Client: The target is a cupin type-2 domain-containing protein: MEIMKEKLSDAIKIQEKSIVSRQIIKKPSGNITLFAFDKDESLTEHTSPYEALVQIVKGRMTVTIGGNTFQVEEGEIILLPPNIPHGLVALEQTVMLLTMIK

The starting nanobody is: QWQLVESGGGLVQAGGSLRLSCTASGFTSIIDRMGWYRQTAGNEREWVAFITRGGITHYADSVKGRFTISRDNAKNTVYLQMNSLKPEDTAVYYCAAHAVTTSGNYKKWNRYWGQGTPVTVSS

Modelled complex:
């Protein structure tokens, strides 16, 4: 593994009308992935058997967990519990870090 | 050039059924998932259902148990079987494709839209 030191908001570029991800760490035990969303881009609701931590590095995201909706802003985190459907919608251009523990 | 072509919309009585189809062609990137959104006048598009390349299906709560999405990979076509239709299902239904490109440790998802097929469910 190479040594990496980057400002998270600079480590990935927001691209027009798209979502881009950069995988920082990938191991059988988990992964850490950086995401950049243009405004209004979304990931469709799905269920995962693993816990995930969403950290908002820049911007603002609506997170739906089951039937409940949460607004998560810069500097905040939200835990996505296993086996409950969740979805993500960027309310503005957003950079988030996703950590999944398997 | 890429195309998403929807068909199967129309007028149907409440309790009836319709089957929508959407055929994808001309995509140069891998289609990761395809699905359907719907839109009523003055509102934002609402997600309905999608199916992944591997055949995993997901549905909005408002349509679970009534709608079924399926895929024919040989024809690059997805279908939405809409049963027990209600007047509130009246909308323009849009096919959507999420295509993904991978370069090293980067992935990019782009969403592509069909032109829409209107569905009207009368009382």
């Amino acid at each position: 593994m190479e040594i990496m030191k980057e400002k998270l908001s600079d480590a990935i570029k927001i691209q027009e009308k798209s979502i881009v991800s950069r995988q920082i760490i990938k191991k059988p035990s988990g992964n850490i992935t950086l995401f950049a969303f243009d405004k209004d881009e979304s990931l469709t609701e799905h269920t995962s058997p693993y816990e995930a931590l969403v950290q908002i590095v820049k911007g603002r995201m609506t997170v739906t967990i089951g039937g409940n909706t949460f607004q998560v802003e810069e500097g905040e985190i939200i835990l996505l519990p296993p086996n409950i459907p969740h979805g993500l919608v960027a309310l503005e251009q957003t950079v988030m870090l996703l950590t999944m523990i398997k | 050039q890429w195309q998403l072509v929807e068909s199967g919309g129309g007028l149907v009585q409440a309790g009836g059924s319709l089957r929508l189809s959407c055929t994808a062609s001309g995509f140069t990137s891998i289609i990761d998932r395809m699905g359907w959104y719907r839109q009523t006048a003055g509102n934002e598009r609402e997600w309905v259902a999608f199916i992944t390349r591997g055949g995993i299906t997901h549905y909005a709560d408002s349509v679970k148990g009534r709608f079924t999405i399926s895929r024919d990979n040989a024809k690059n076509t997805v279908y939405l079987q809409m049963n027990s239709l209600k007047p509130e299902d009246t909308a323009v239904y849009y096919c959507a494709a999420h295509a993904v490109t991978t370069s090293g440790n980067y992935k990019k998802w782009n969403r592509y839209w069909g032109q829409g097929t209107p569905v009207t469910v009368s009382s």

Consultant: Every complex here is a computed model, and every outcome is a prediction drawn from it rather than a measurement.

Client: Numbering each chain sequentially, what happens with binder replacements Arg33 to Tyr, Trp109 to Leu and Arg111 to Gln?

Consultant: This mutant comes out far behind the starting baseline in the prediction, with no reliable pose. In CDR1, Arg33 only grazes target Thr44. In CDR3, Trp109 rests against target Ile19, Ser21 and Phe35, and Arg111 forms a salt bridge with target Glu41. Losing that ring or that charge could matter.

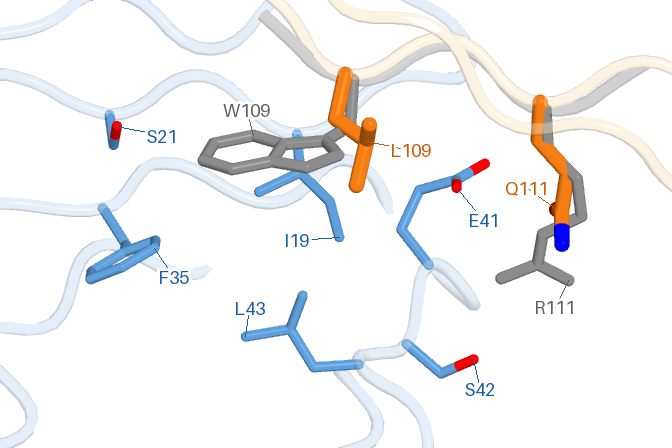
Trp109 to Leu and Arg111 to Gln near target Ile19, Phe35 and Glu41, with old side chains gray, new ones orange and target residues blue. In every panel, a dashed line is a polar contact in that particular model; the description keeps to bonds found in a majority of the models.

Client: And Tyr106 to Phe, Lys107 to Gln and Arg111 to Tyr, all in CDR3?

Consultant: Far behind, and its placement is uncertain. Phenylalanine lacks the hydroxyl with which Tyr106 can hydrogen-bond to target Arg22, and the charge at 111 disappears again. Lys107 bonds to target Ser21 through its backbone, which glutamine could also do.

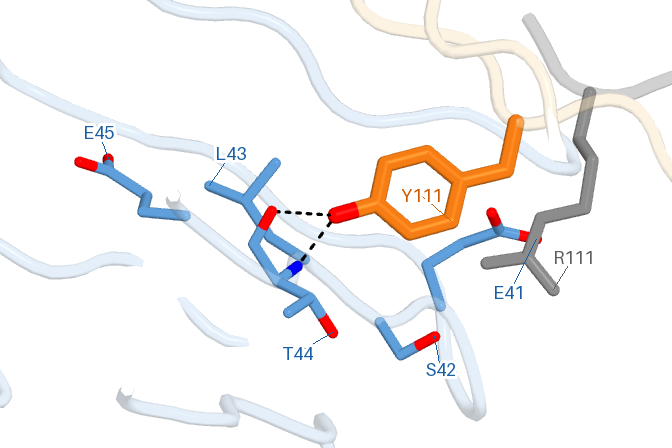
Arg111 to Tyr beside target Glu41 through Glu45.

Client: What about Arg33 to Glu, His98 to Phe and Lys107 to Glu?

Consultant: The prediction puts this far ahead, making it the baseline. Glu33 hydrogen-bonds to target His46. In CDR3, Phe98 lies against target Leu43, a natural hydrophobic partner, where histidine had no steady contact. Glu107 keeps the backbone bond to target Ser21. Binder Asn110 gains a bond to the target's Lys17 backbone, while Arg111 loses its salt bridge. The new contacts plausibly help, but no single replacement can take the credit.

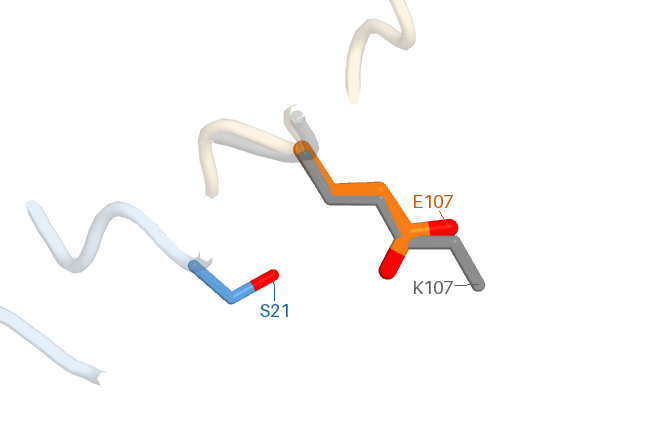
Lys107 to Glu beside target Ser21.

Client: How do His58 to Tyr and Asn105 to Asp fare?

Consultant: They fall far behind the new baseline, without a dependable pose. His58, in CDR2, leans on target Glu45 and His46. Asn105, in CDR3, bonds to the target's Gln23 backbone through both backbone and side chain. Aspartate adds charge and lacks asparagine's side-chain hydrogen-bond donor, which may hurt.

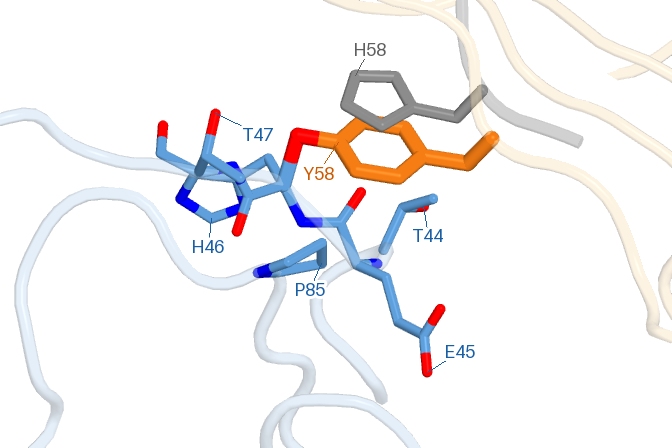
His58 to Tyr near target Glu45, His46 and Thr47.

Client: Asn105 to Tyr with Lys108 to Gln?

Consultant: This pair trails by a wide margin and cannot be placed confidently. Tyrosine may crowd the backbone pairing with target Gln23. Binder Lys108 hydrogen-bonds to target Gln15 and lies along Ser18 and Val20, a span the shorter glutamine might not cover.

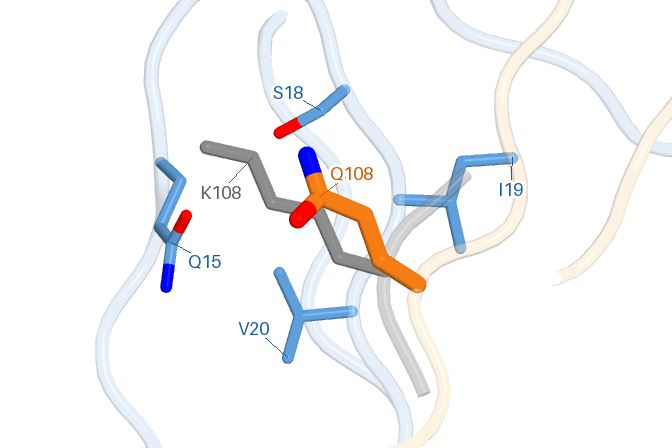
Lys108 to Gln among target Gln15, Ser18 and Val20.

Client: His58 to Gln with Tyr106 to Leu?

Consultant: Also far behind, with no trustworthy pose. Both replacements remove rings, one against target Glu45 and His46, the other against target Arg22. Flat side chains may suit those surfaces better.

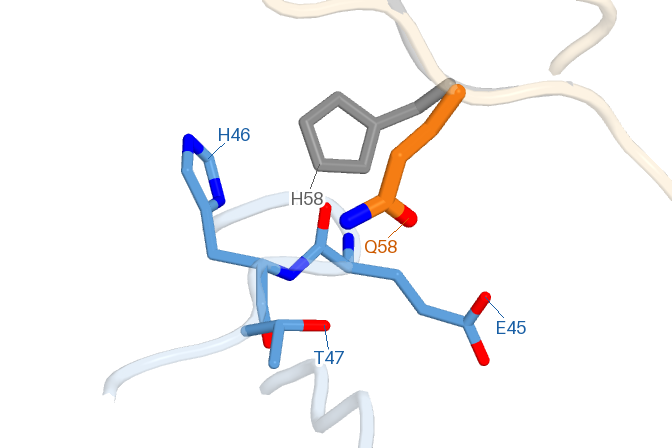
His58 to Gln beside target Glu45, His46 and Thr47.

Client: What of His58 to Tyr with Thr101 to Ile?

Consultant: That comes out ahead in the prediction, and both replacements join the baseline. Tyr58 keeps the contact with target His46, trades Glu45 for Thr47, and hydrogen-bonds to the Thr47 backbone, probably thanks to its longer reach. Binder framework Tyr37 gains a bond to target Thr44. Position 101 in CDR3 has no steady contact before or after, though it could act indirectly. Tyr58's presence here casts suspicion on Asp105 in the earlier pairing.

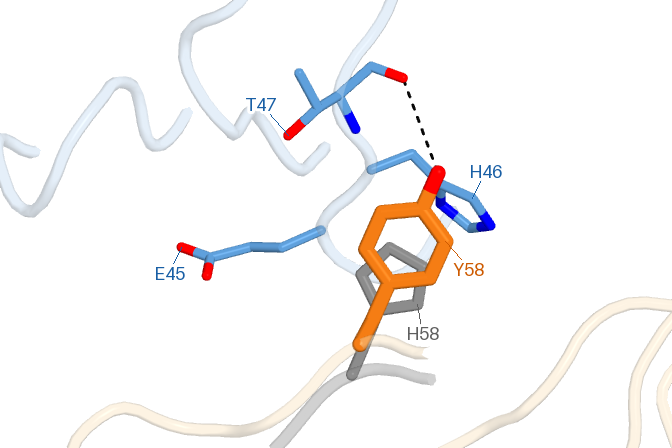
His58 to Tyr alongside target Glu45, His46 and Thr47.

Client: Asn105 to Asp with Glu107 to Trp?

Consultant: The mutant lands far behind, its pose unresolved. These positions pair backbone to backbone with target Gln23 and Ser21. Charge at 105 or bulk at 107 might disturb that alignment along the target strand.

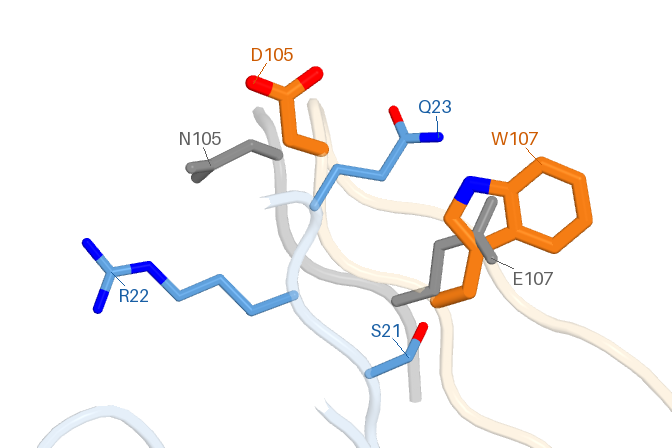
Glu107 to Trp and Asn105 to Asp along target Ser21, Arg22 and Gln23.

Client: And Val100 to Thr with Asn110 to Ser, in CDR3?

Consultant: They finish far behind, with no convincing pose. Serine may be too short to keep Asn110's bond to the target's Lys17 backbone. Val100 has no steady target contact, so contacts cannot explain any effect there.

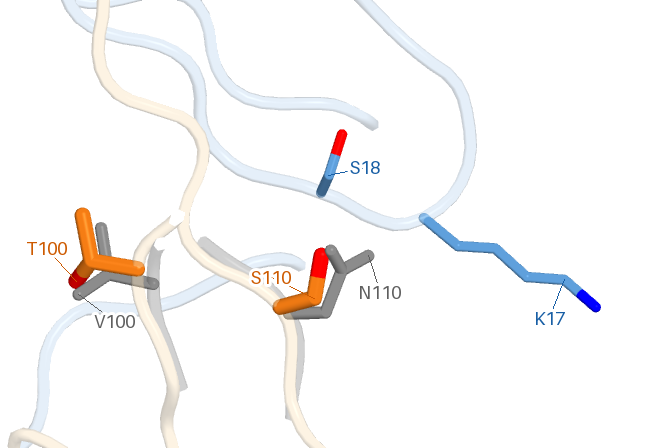
Asn110 to Ser and Val100 to Thr, with target Lys17 and Ser18.

Client: Asn105 to His with Asn110 to Tyr?

Consultant: Far behind again, and the binding arrangement is unclear. Two compact amides that bond to the target backbone, at Gln23 and Lys17, become rings that may fit poorly so close to it.

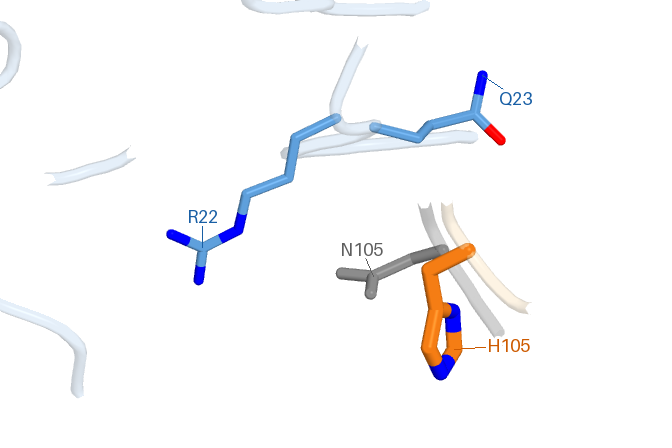
Asn105 to His beside target Arg22 and Gln23.

Client: How about Glu33 to Pro and Phe50 to Met?

Consultant: The prediction leaves them far behind, without a settled pose. Proline cannot supply glutamate's bond to target His46 and may distort CDR1. Methionine removes the CDR2 ring resting on target Thr44 and His46.

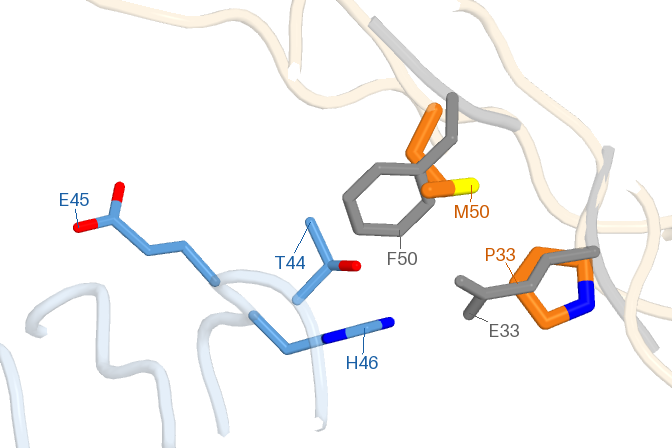
Phe50 to Met and Glu33 to Pro near target Thr44, Glu45 and His46.

Client: Phe98 to Arg with Glu107 to Trp?

Consultant: This drops far behind and has no reliable placement. Arginine would put a charge where phenylalanine meets the target's hydrophobic Leu43. However, Trp107 appears in another losing mutant, so either could be responsible.

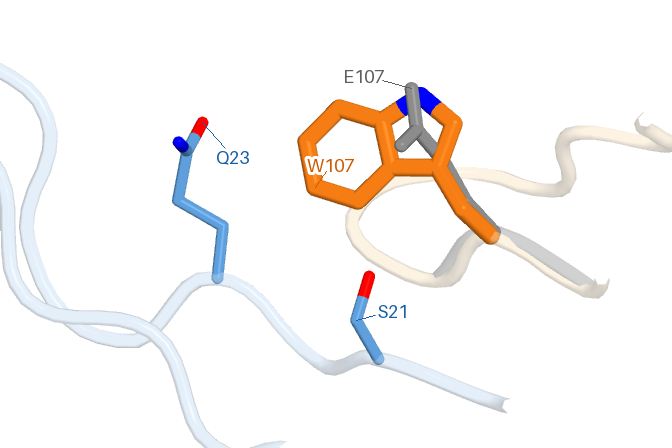
Glu107 to Trp near target Ser21 and Gln23.

Client: Phe50 to Tyr with Arg111 to Asn?

Consultant: It trails the baseline by a long way, with an uncertain pose. The added hydroxyl may crowd target Thr44 and His46. In the baseline, Arg111 bonds to both backbone and side chain of target Ser42, which the shorter asparagine may not reach.

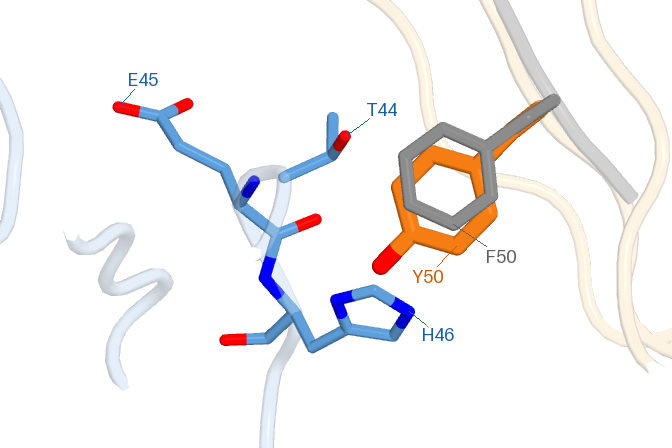
Phe50 to Tyr beside target Thr44, Glu45 and His46.

Client: What follows from Glu33 to Arg and Asn110 to Lys?

Consultant: They come out far behind. Arg33 gives up the bond to target His46 and merely brushes Thr44. Lys110 rests on target Ser18 instead of bonding to Lys17. Binder Phe50 also loses target His46, and Arg111 its bond to the target's Ser42 backbone, suggesting that the disturbance spreads.

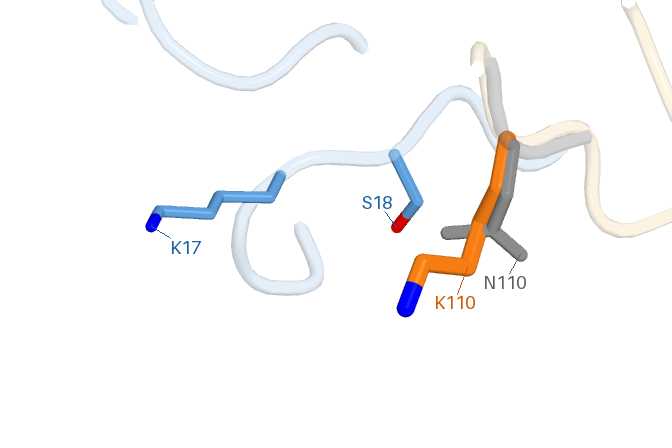
Asn110 to Lys beside target Lys17 and Ser18.

Client: And Glu33 to Arg with Phe98 to Glu?

Consultant: This one is behind in the prediction. Arg33 only skims target Thr44, Glu45 and His46, and binder Phe50 again loses His46. Glu98 exchanges packing against target Leu43 for a hydrogen bond to Thr44, which binder Arg111 also gains. These polar contacts apparently do not repay the losses.

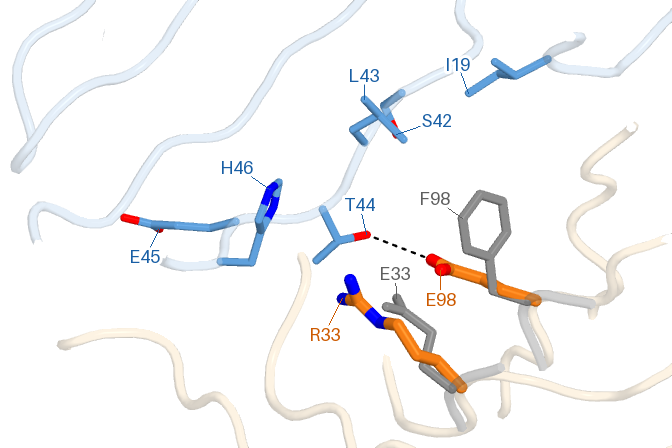
Glu33 to Arg and Phe98 to Glu near target Leu43, Thr44 and His46.

Client: Asn105 to Ile with Asn110 to Val?

Consultant: The pair comes out ahead and becomes the baseline. Ile105 loses the side-chain bond to target Gln23 but keeps the backbone pairing and adds packing against Arg22. Val110 drops the bond to target Lys17, only grazing it and Ser18. Neither asparagine is therefore indispensable. Isoleucine favors extended backbones and can lie against arginine's hydrocarbon stem, which may explain the gain; the contacts show no benefit from valine.

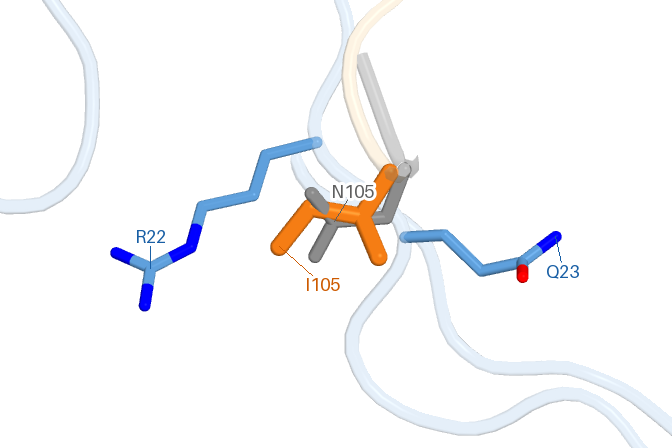
Asn105 to Ile beside target Arg22 and Gln23.

Client: Arg53 to Leu with Lys108 to Leu?

Consultant: That falls far behind, lacking a dependable pose. Arg53, in CDR2, has no steady target contact. Leucine at 108 cannot reproduce lysine's hydrogen bond to target Gln15, a plausible cause, though not an isolated one.

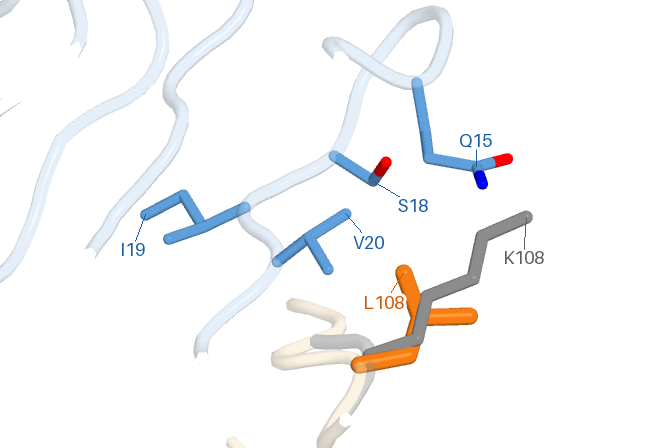
Lys108 to Leu among target Gln15, Ser18 and Val20.

Client: Which design is best overall?

Consultant: The one carrying Arg33 to Glu, His58 to Tyr, His98 to Phe, Thr101 to Ile, Asn105 to Ile, Lys107 to Glu and Asn110 to Val. It comes out far ahead of the start in the prediction, with a confidently modelled interface.

Its sequence is: QWQLVESGGGLVQAGGSLRLSCTASGFTSIIDEMGWYRQTAGNEREWVAFITRGGITYYADSVKGRFTISRDNAKNTVYLQMNSLKPEDTAVYYCAAFAVITSGIYEKWVRYWGQGTPVTVSS

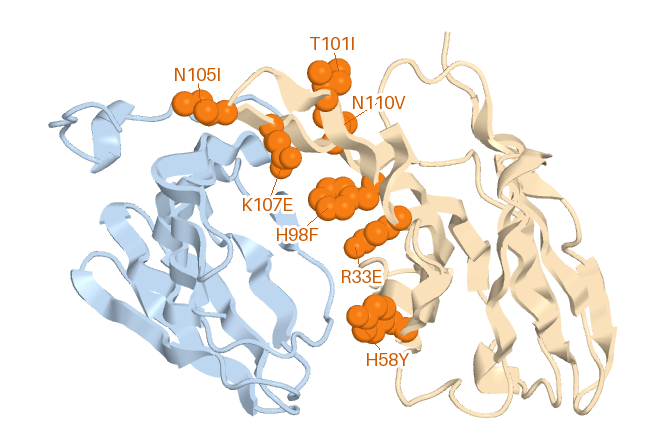
The final complex, with the target pale blue, the binder pale orange and side chains that differ from the start as orange spheres.

Client: What does this target want from a binder?

Consultant: The predictions favor a CDR3 running along the target strand, with binder Ile105, Glu107 and Trp109 pairing backbones with target Gln23, Ser21 and Ile19. They favor a branched hydrophobic side chain at 105 and a ring at 106 against target Arg22, plus a long hydrogen-bond donor at 108 reaching target Gln15.

Around target Leu43 through His46, they favor aromatics: binder Phe98 on Leu43, Phe50 on Thr44, framework Trp47 on Thr44 and Glu45, and Tyr58 on His46. Binder Tyr37 and Arg111 hydrogen-bond to target Thr44, and Arg111 also to Ser42. Glutamate looks preferable to arginine at 33, although its bond to target His46, like Tyr58's to Thr47, is not evident in the final model.

The predictions disfavor mutants with aspartate or rings at 105, tryptophan at 107, charge at 98, or replacements of Phe50, Tyr106, Lys108, Trp109 or Arg111. Since every mutant combines replacements, each of these preferences remains an inference.